Interviewer: The target is a cytochrome c oxidase subunit from Euteleostomi, possibly just one domain: MAEDIKAKLENYRTAPFDARFPNQNQTRNCWSNYLDYHRCQKALDAKGADNAPCEWYRRVYKSLCPMSWIQKWDEQRAEGTFPGKI

The starting design is a 93-residue minibinder: ETLLEIALEAIEQFERRYERMYEEGLEYLPDFMKKDFKLLKKDIKEMKAEVREAIKEELSEEEQLREAYRFIRKAKKNPRLYHLYNHLSYLYQ

Here is the predicted structure of the unmutated complex.
Amino acid sequence: MAEDIKAKLENYRTAPFDARFPNQNQTRNCWSNYLDYHRCQKALDAKGADNAPCEWYRRVYKSLCPMSWIQKWDEQRAEGTFPGKI
Amino acid sequence: ETLLEIALEAIEQFERRYERMYEEGLEYLPDFMKKDFKLLKKDIKEMKAEVREAIKEELSEEEQLREAYRFIRKAKKNPRLYHLYNHLSYLYQ
Repeated sequence: MAEDIKAKLENYRTAPFDARFPNQNQTRNCWSNYLDYHRCQKALDAKGADNAPCEWYRRVYKSLCPMSWIQKWDEQRAEGTFPGKI
Repeated sequence: ETLLEIALEAIEQFERRYERMYEEGLEYLPDFMKKDFKLLKKDIKEMKAEVREAIKEELSEEEQLREAYRFIRKAKKNPRLYHLYNHLSYLYQ
């Protein structure tokens, strides 16, 4: 049991993070995918199209971003105070 | 290495990742992230202390697993620790 858990710990990764390239900026990736998700939603909603294609961005930012950041950004978008351009 | 010692390592791995992310994140939401980071550091410090105390109790493997699930449930309830909850849940399933 402990040996298997230790092996899992040593191999832990988050998509799209690749531990072989540790200089990748997870914060920038988190931010970019959050923006791209909402930009994608806006663009497809404007067309009246199904927005299922946007789900990849959502899964990525849900995996990378601290949950408290997501909650705060969601609040800011609803209040009109979000600093990002969508 | 025991089950709870592995849990402590997972918390330390989470700590290192999120300290880096918060330092970089200050350029996006500096006032919020300074406050949120202060709370995150407090939450991590408290959870590490609880795990270290449990390690000193020389618990059986079964008891250690029950303690690990208790820590997982505590992390689940706190949005700042949600990814720690996911990580620990993956490890101990």

Where does it sit?

Designer: Binder helix 1 runs from target A2, I5, K6 and L9 toward Q26, T27 and P66. The following loop covers target W69 and W73, helix 2 reaches target S68, and helix 4 lies against target K8, Y12 and S63. All structures and binding outcomes here are computed from modelled complexes, not measured.

Interviewer: Take the claim that Y18→V, M21→T and L29→M together improve on the starting design, our incumbent. Agree or disagree?

Designer: Disagree; predicted binding is far worse. In the incumbent, these three positions touch target P66, Q26 and W73, respectively. The candidate has no reliable pose, so I cannot say which mutation does the damage.

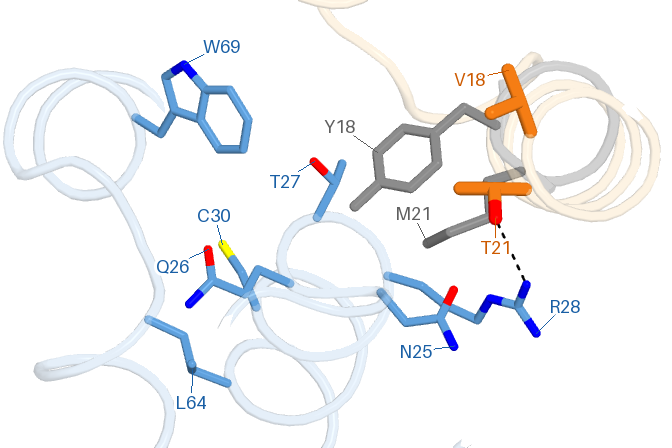
Binder M21→T and Y18→V near target Q26, T27 and W69, with old side chains gray, new ones orange and target residues blue. Each close-up shows one of several predicted models, with close polar atoms joined by dashes; the description keeps to bonds found in a majority of the models.

Interviewer: What happens with M21→S alone?

Designer: Predicted binding gets far weaker. Binder M21 rests against target Q26, and its backbone hydrogen-bonds to target T27. Serine could still offer that backbone, yet no convincing complex forms, suggesting that the long, nonpolar side chain matters.

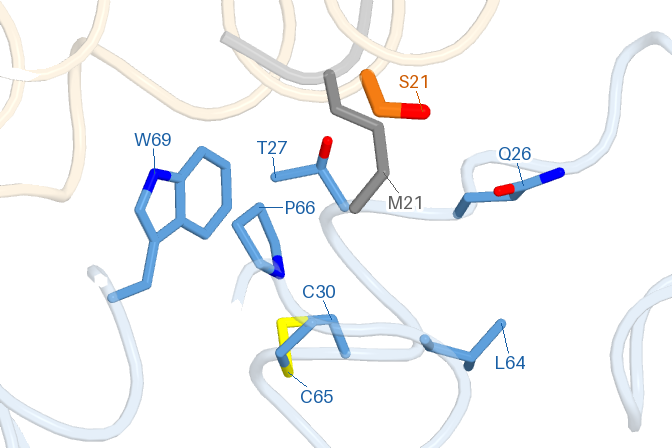
Binder M21→S, overlaid on the incumbent's pose, near target Q26, T27 and P66.

Interviewer: Is the candidate with R17→E, S60→E and H87→Q predicted to be an improvement?

Designer: No, a large step backward. Binder R17 hydrogen-bonds to target Q26 and the L64 backbone, binder H87 touches target Y12, and binder S60 has no regular partner. The charge reversal may hurt, but three mutations and an uncertain pose leave that open.

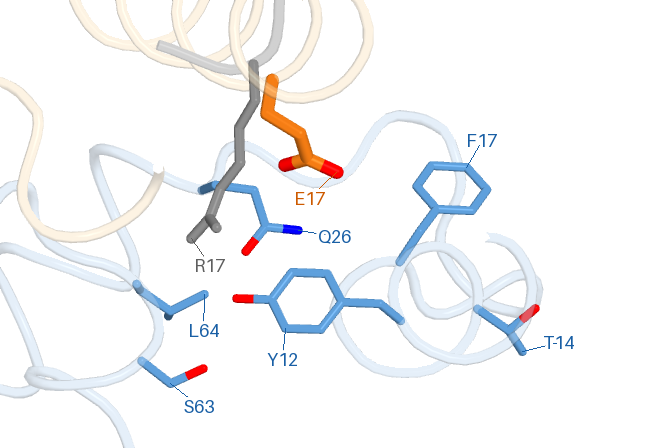
Binder R17→E near target T14, Q26 and L64.

Interviewer: If we make Q13→E, M21→L and M33→R, do we lose affinity?

Designer: Yes, predicted affinity falls sharply. The original side chains meet target L9, Q26 and W69, respectively, and the candidate cannot be placed reliably. Branched leucine may fit differently from methionine, though either new charge could also be responsible.

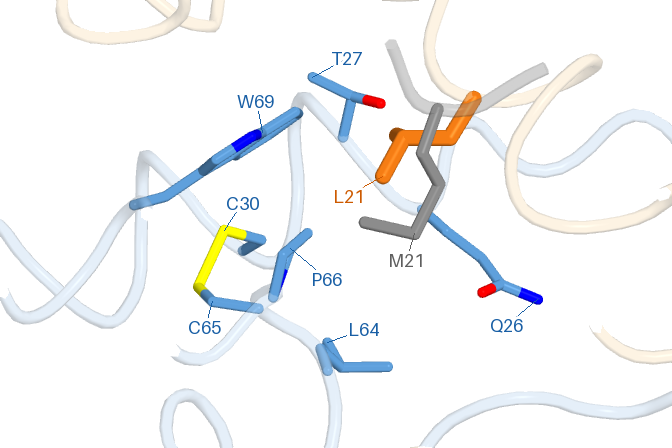
Binder M21→L, overlaid on the incumbent's pose, near target Q26, P66 and W69.

Interviewer: In which direction does D36→Q push binding?

Designer: Steeply downward in the prediction. Binder D36, in helix 2, hydrogen-bonds to target S68. Glutamine is longer and neutral, and gives no dependable pose, so a short carboxylate probably suits that hydroxyl better.

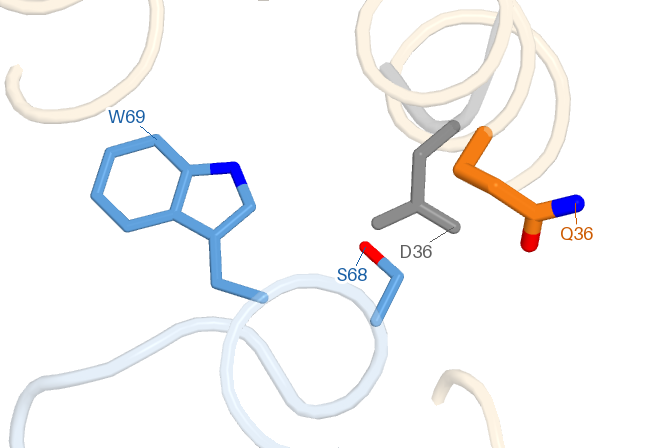
Binder D36→Q near target S68 and W69.

Interviewer: How do E1→I, Y22→F and F32→P affect the bound state?

Designer: The modelled bound state is greatly destabilised, with no clear placement. Isoleucine cannot keep the salt bridge to target K6, and phenylalanine lacks the hydroxyl that binder Y22 offers target S68 and W69. Proline removes an aromatic ring from target W69 and K72. Any of these could contribute.

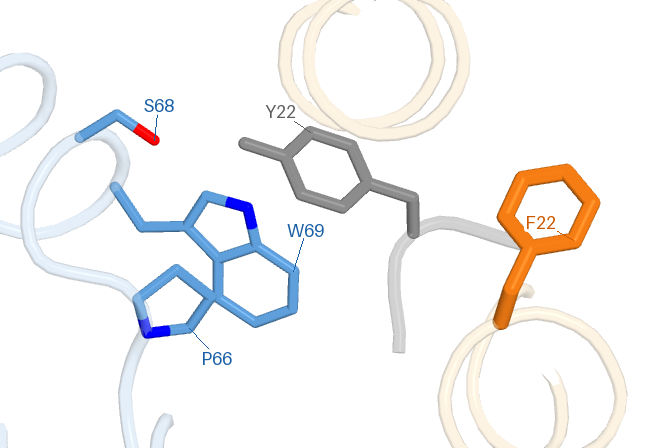
Binder Y22→F near target P66, S68 and W69.

Interviewer: Suppose I claim that Y18→F, P79→Q and R80→T beat the incumbent. Do you agree?

Designer: No, computed binding is far worse. Binder Y18 lies on target P66, binder P79 meets target Q71, and binder R80 grazes target S68. Replacing proline might loosen its loop, but there is no trustworthy pose to check.

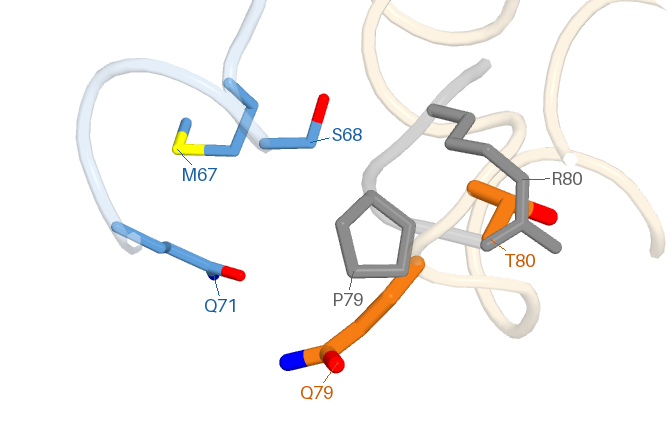
Binder P79→Q and R80→T, overlaid on the incumbent's pose, near target M67, S68 and Q71.

Interviewer: What happens if we go with M21→Y?

Designer: Predicted binding gets far weaker, and the pose is unresolved. Both small serine and bulky tyrosine fare badly here, so I infer that the space beside target Q26 favors methionine's slender, flexible chain.

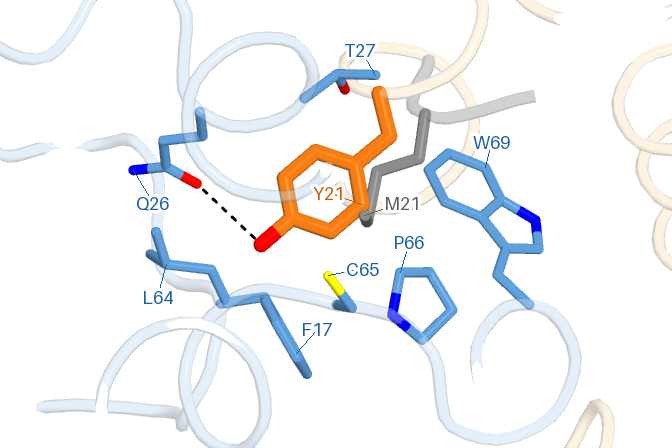
Binder M21→Y near target Q26, T27 and W69.

Interviewer: Are E1→V, Y18→R and Y28→M together predicted to improve on the incumbent?

Designer: Yes, and this candidate becomes the incumbent. Binder M28, in helix 1, lies against target R28 and W31, whereas tyrosine touched target T27. Binder R18 keeps the contact with target P66, and binder V1 gives up the salt bridge to target K6. Binder L29 also reaches target W31. Better packing around that tryptophan is plausible, but no mutation earns the credit alone.

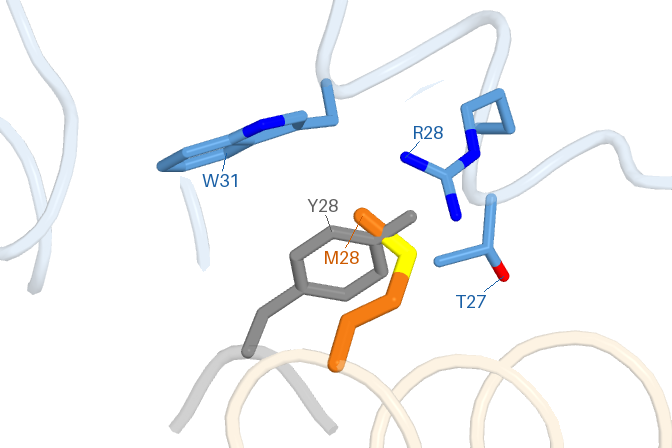
Binder Y28→M near target T27, R28 and W31.

Interviewer: If we now make M28→Q, do we lose affinity?

Designer: Yes, predicted affinity falls. Glutamine loses the packing against target R28 and W31, and binder E24 loses a hydrogen bond to target T27. Glutamine is about methionine's size, so its polarity is the likely problem.

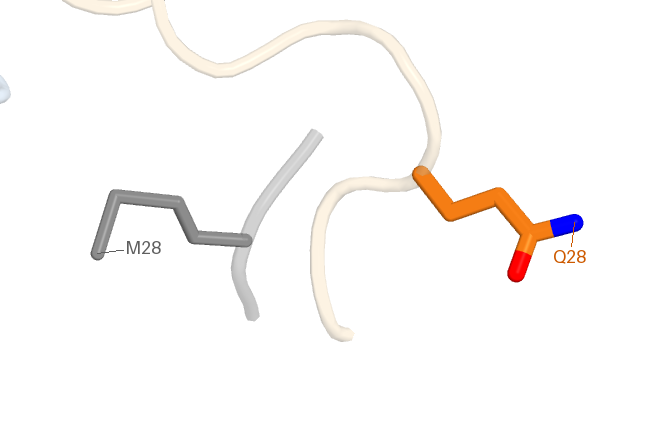
Binder M28→Q, with the incumbent overlaid on the new pose and no target residue close enough to draw.

Interviewer: Which way does M33→E push binding?

Designer: Upward in the model, so it joins the incumbent. Methionine touched target W69, while glutamate only brushes target K72. Meanwhile, binder L29 gains target T27 and W69, and binder P30 gains target W31. The loop may settle better, outweighing losses such as binder Y22's hydrogen bond to target S68.

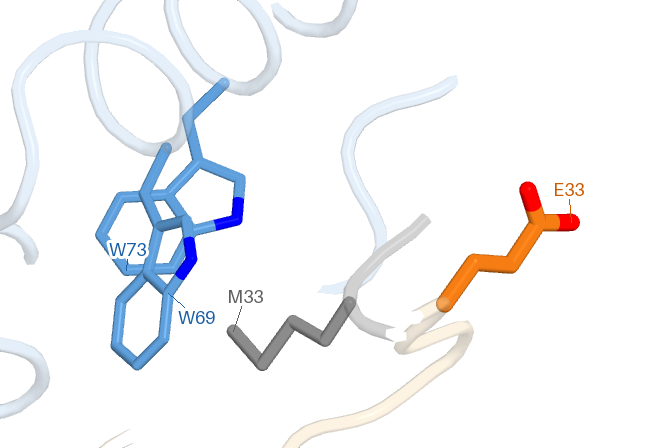
Binder M33→E near target W69 and W73.

Interviewer: How would you characterise the impact of V1→E, G25→D and L91→I?

Designer: The predicted complex is strongly destabilised. Binder V1 and G25 only skim the target, whereas binder L91 nestles against target K8 and L9. With no credible pose for the candidate, the contacts cannot single out a cause.

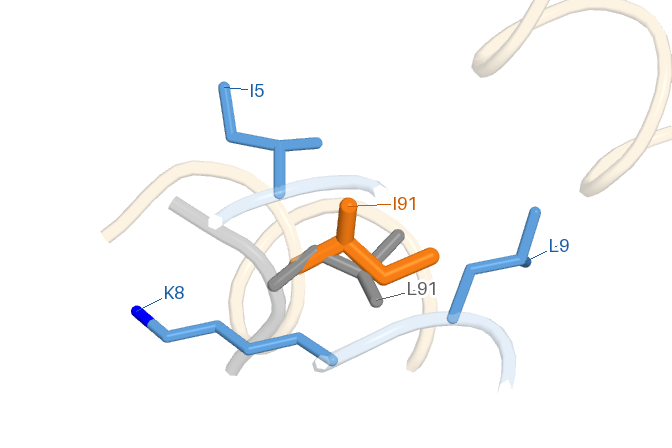
Binder L91→I near target I5, K8 and L9.

Interviewer: Agree or disagree: G25→D alone makes a better binder than the incumbent?

Designer: Disagree; it is predicted to bind far worse. Aspartate gains a hydrogen bond to target N25, but binder E24 loses its packing and both hydrogen bonds with target T27. Glycine probably lets helix 1 approach closely. This mutation could also account for the previous candidate's result.

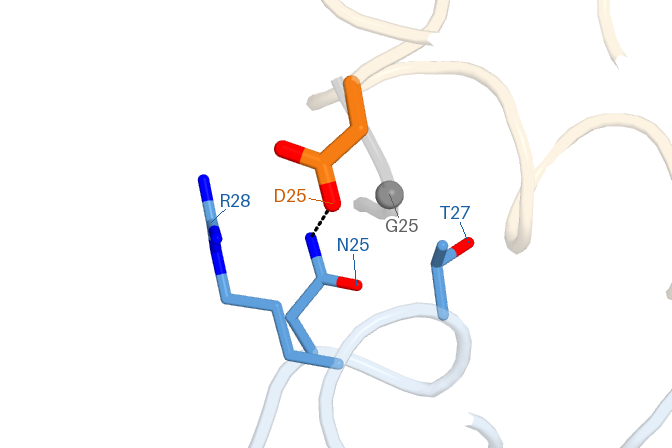
Binder G25→D near target N25, T27 and R28, with the incumbent overlaid on the new pose.

Interviewer: What does Q13→R do to binding?

Designer: Nothing really; the prediction is roughly unchanged, and the incumbent stays. Arginine still touches target L9, adding a hydrogen bond to its backbone and a salt bridge to target E10. The cost of shedding water and ordering a long side chain may cancel those gains.

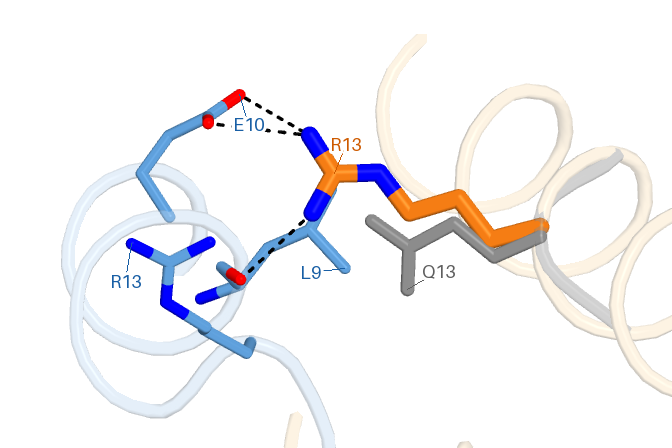
Binder Q13→R near target L9 and E10.

Interviewer: Is combining R17→E, R20→Q and L91→I predicted to be an improvement?

Designer: No, a step backward. Binder position 17 loosens its contact with target T14, while position 20 still only grazes target Q24. Binder I91 adds target I5 but loses the backbone hydrogen bond to target K8, as does binder Y90. Isoleucine's branching may disturb helix 4, though its effect is not isolated.

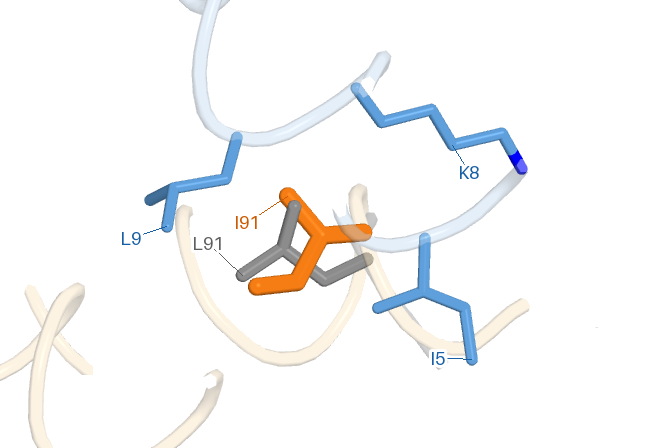
Binder L91→I beside target I5, K8 and L9.

Interviewer: Do we lose affinity with M28→F, F37→Y and H87→M?

Designer: Yes, expected affinity falls. Binder F28 covers target T27, R28 and W31, binder M87 still meets target Y12, and binder position 37 has no lasting contact either way. Binder H83 loses its hold on target S63, which may matter, but the mutated residues' own contacts explain little.

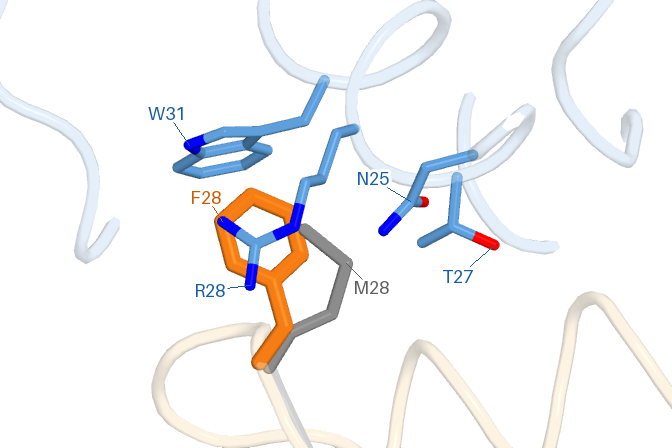
Binder M28→F near target T27, R28 and W31.

Interviewer: In which direction do L29→M, F32→W and H87→M move binding?

Designer: Far downward, by prediction. Binder L29 touches target T27, W31, W69 and W73, whereas methionine only skims target T27 and W69. Binder W32 gains target K72 and W73, and binder M87 keeps target Y12, but the pose shifts and binder Y22 leaves target W69. The altered loop may be displacing its neighbors.

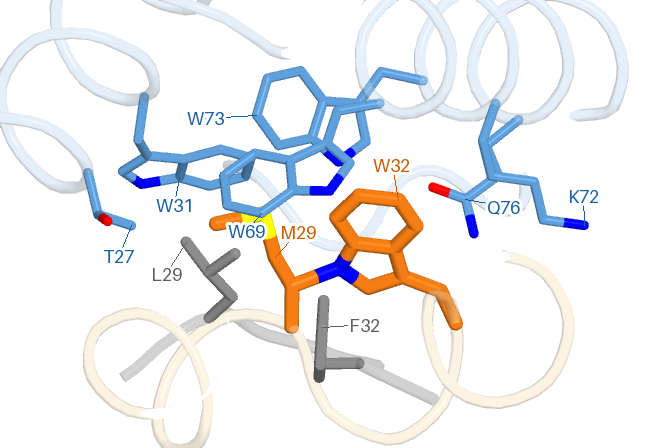
Binder L29→M and F32→W near target W31, W69 and W73.

Interviewer: What is the impact of R18→V on the bound state?

Designer: It is destabilised in the model. Arginine lies against target P66, while valine makes no sustained contact. The original tyrosine also reached that proline, so length may matter more than charge.

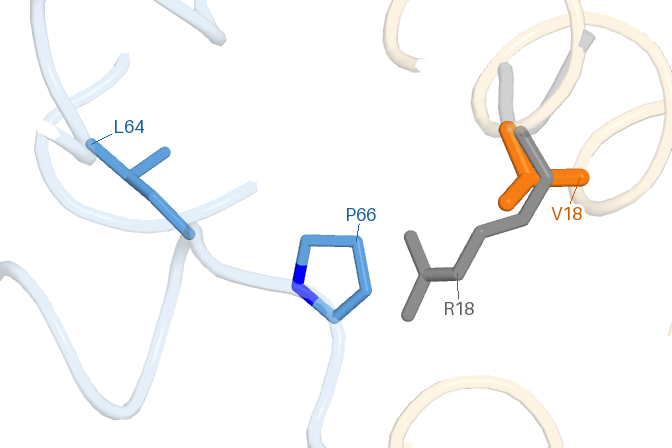
Binder R18→V near target L64 and P66.

Interviewer: Consider the claim that R17→M, P30→D and K38→E improve on the incumbent. Agree or disagree?

Designer: Disagree; predicted binding is far worse, with no settled pose. Binder R17 touches target T14, binder P30 sits against target W31 and P83, and binder K38 has no consistent partner. Aspartate may suit those nonpolar rings poorly, but the other mutations could contribute.

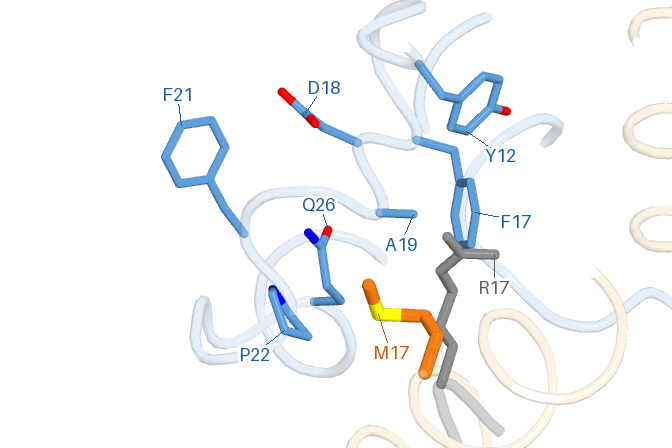
Binder R17→M near target Y12, F17 and Q26.

Interviewer: Which design is best overall?

Designer: The incumbent carrying E1→V, Y18→R, Y28→M and M33→E. It is predicted to bind far better than the start, with a confidently modelled interface. Its sequence is: VTLLEIALEAIEQFERRRERMYEEGLEMLPDFEKKDFKLLKKDIKEMKAEVREAIKEELSEEEQLREAYRFIRKAKKNPRLYHLYNHLSYLYQ

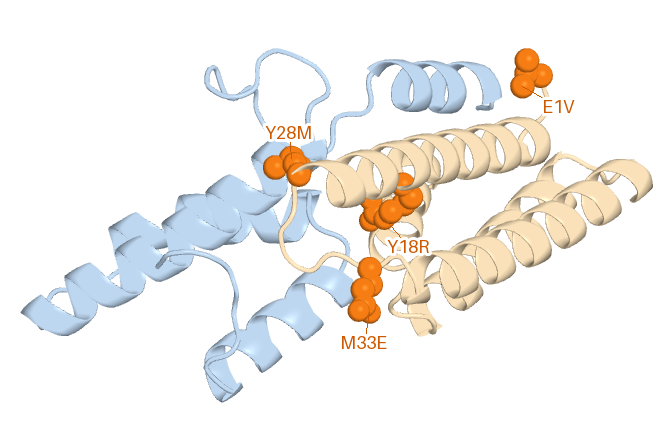
The whole final complex, with the target pale blue, the binder pale orange and side chains that differ from the start as orange spheres.

Interviewer: What does this target want from a binder?

Designer: In binder helix 1, the predictions favor a long side chain at 18 to reach target P66, methionine at 21 against target Q26, P66 and W69, and methionine over glutamine at 28. They favor glycine at 25, apparently leaving binder E24 able to hydrogen-bond to target T27.

In the loop, the best model has nonpolar binder L29, P30 and F32 covering the target's tryptophans, with glutamate preferred to methionine at 33. Short, acidic binder D36 suits target S68. Binder I6, H83, Y90 and L91 extend the interface, though none is tested alone.

The predictions argue against serine or tyrosine at binder position 21, aspartate at 25, valine at 18 and glutamine at 36. They favor preserving the close fit around target T27 and the tryptophans over simply adding hydrogen bonds or salt bridges.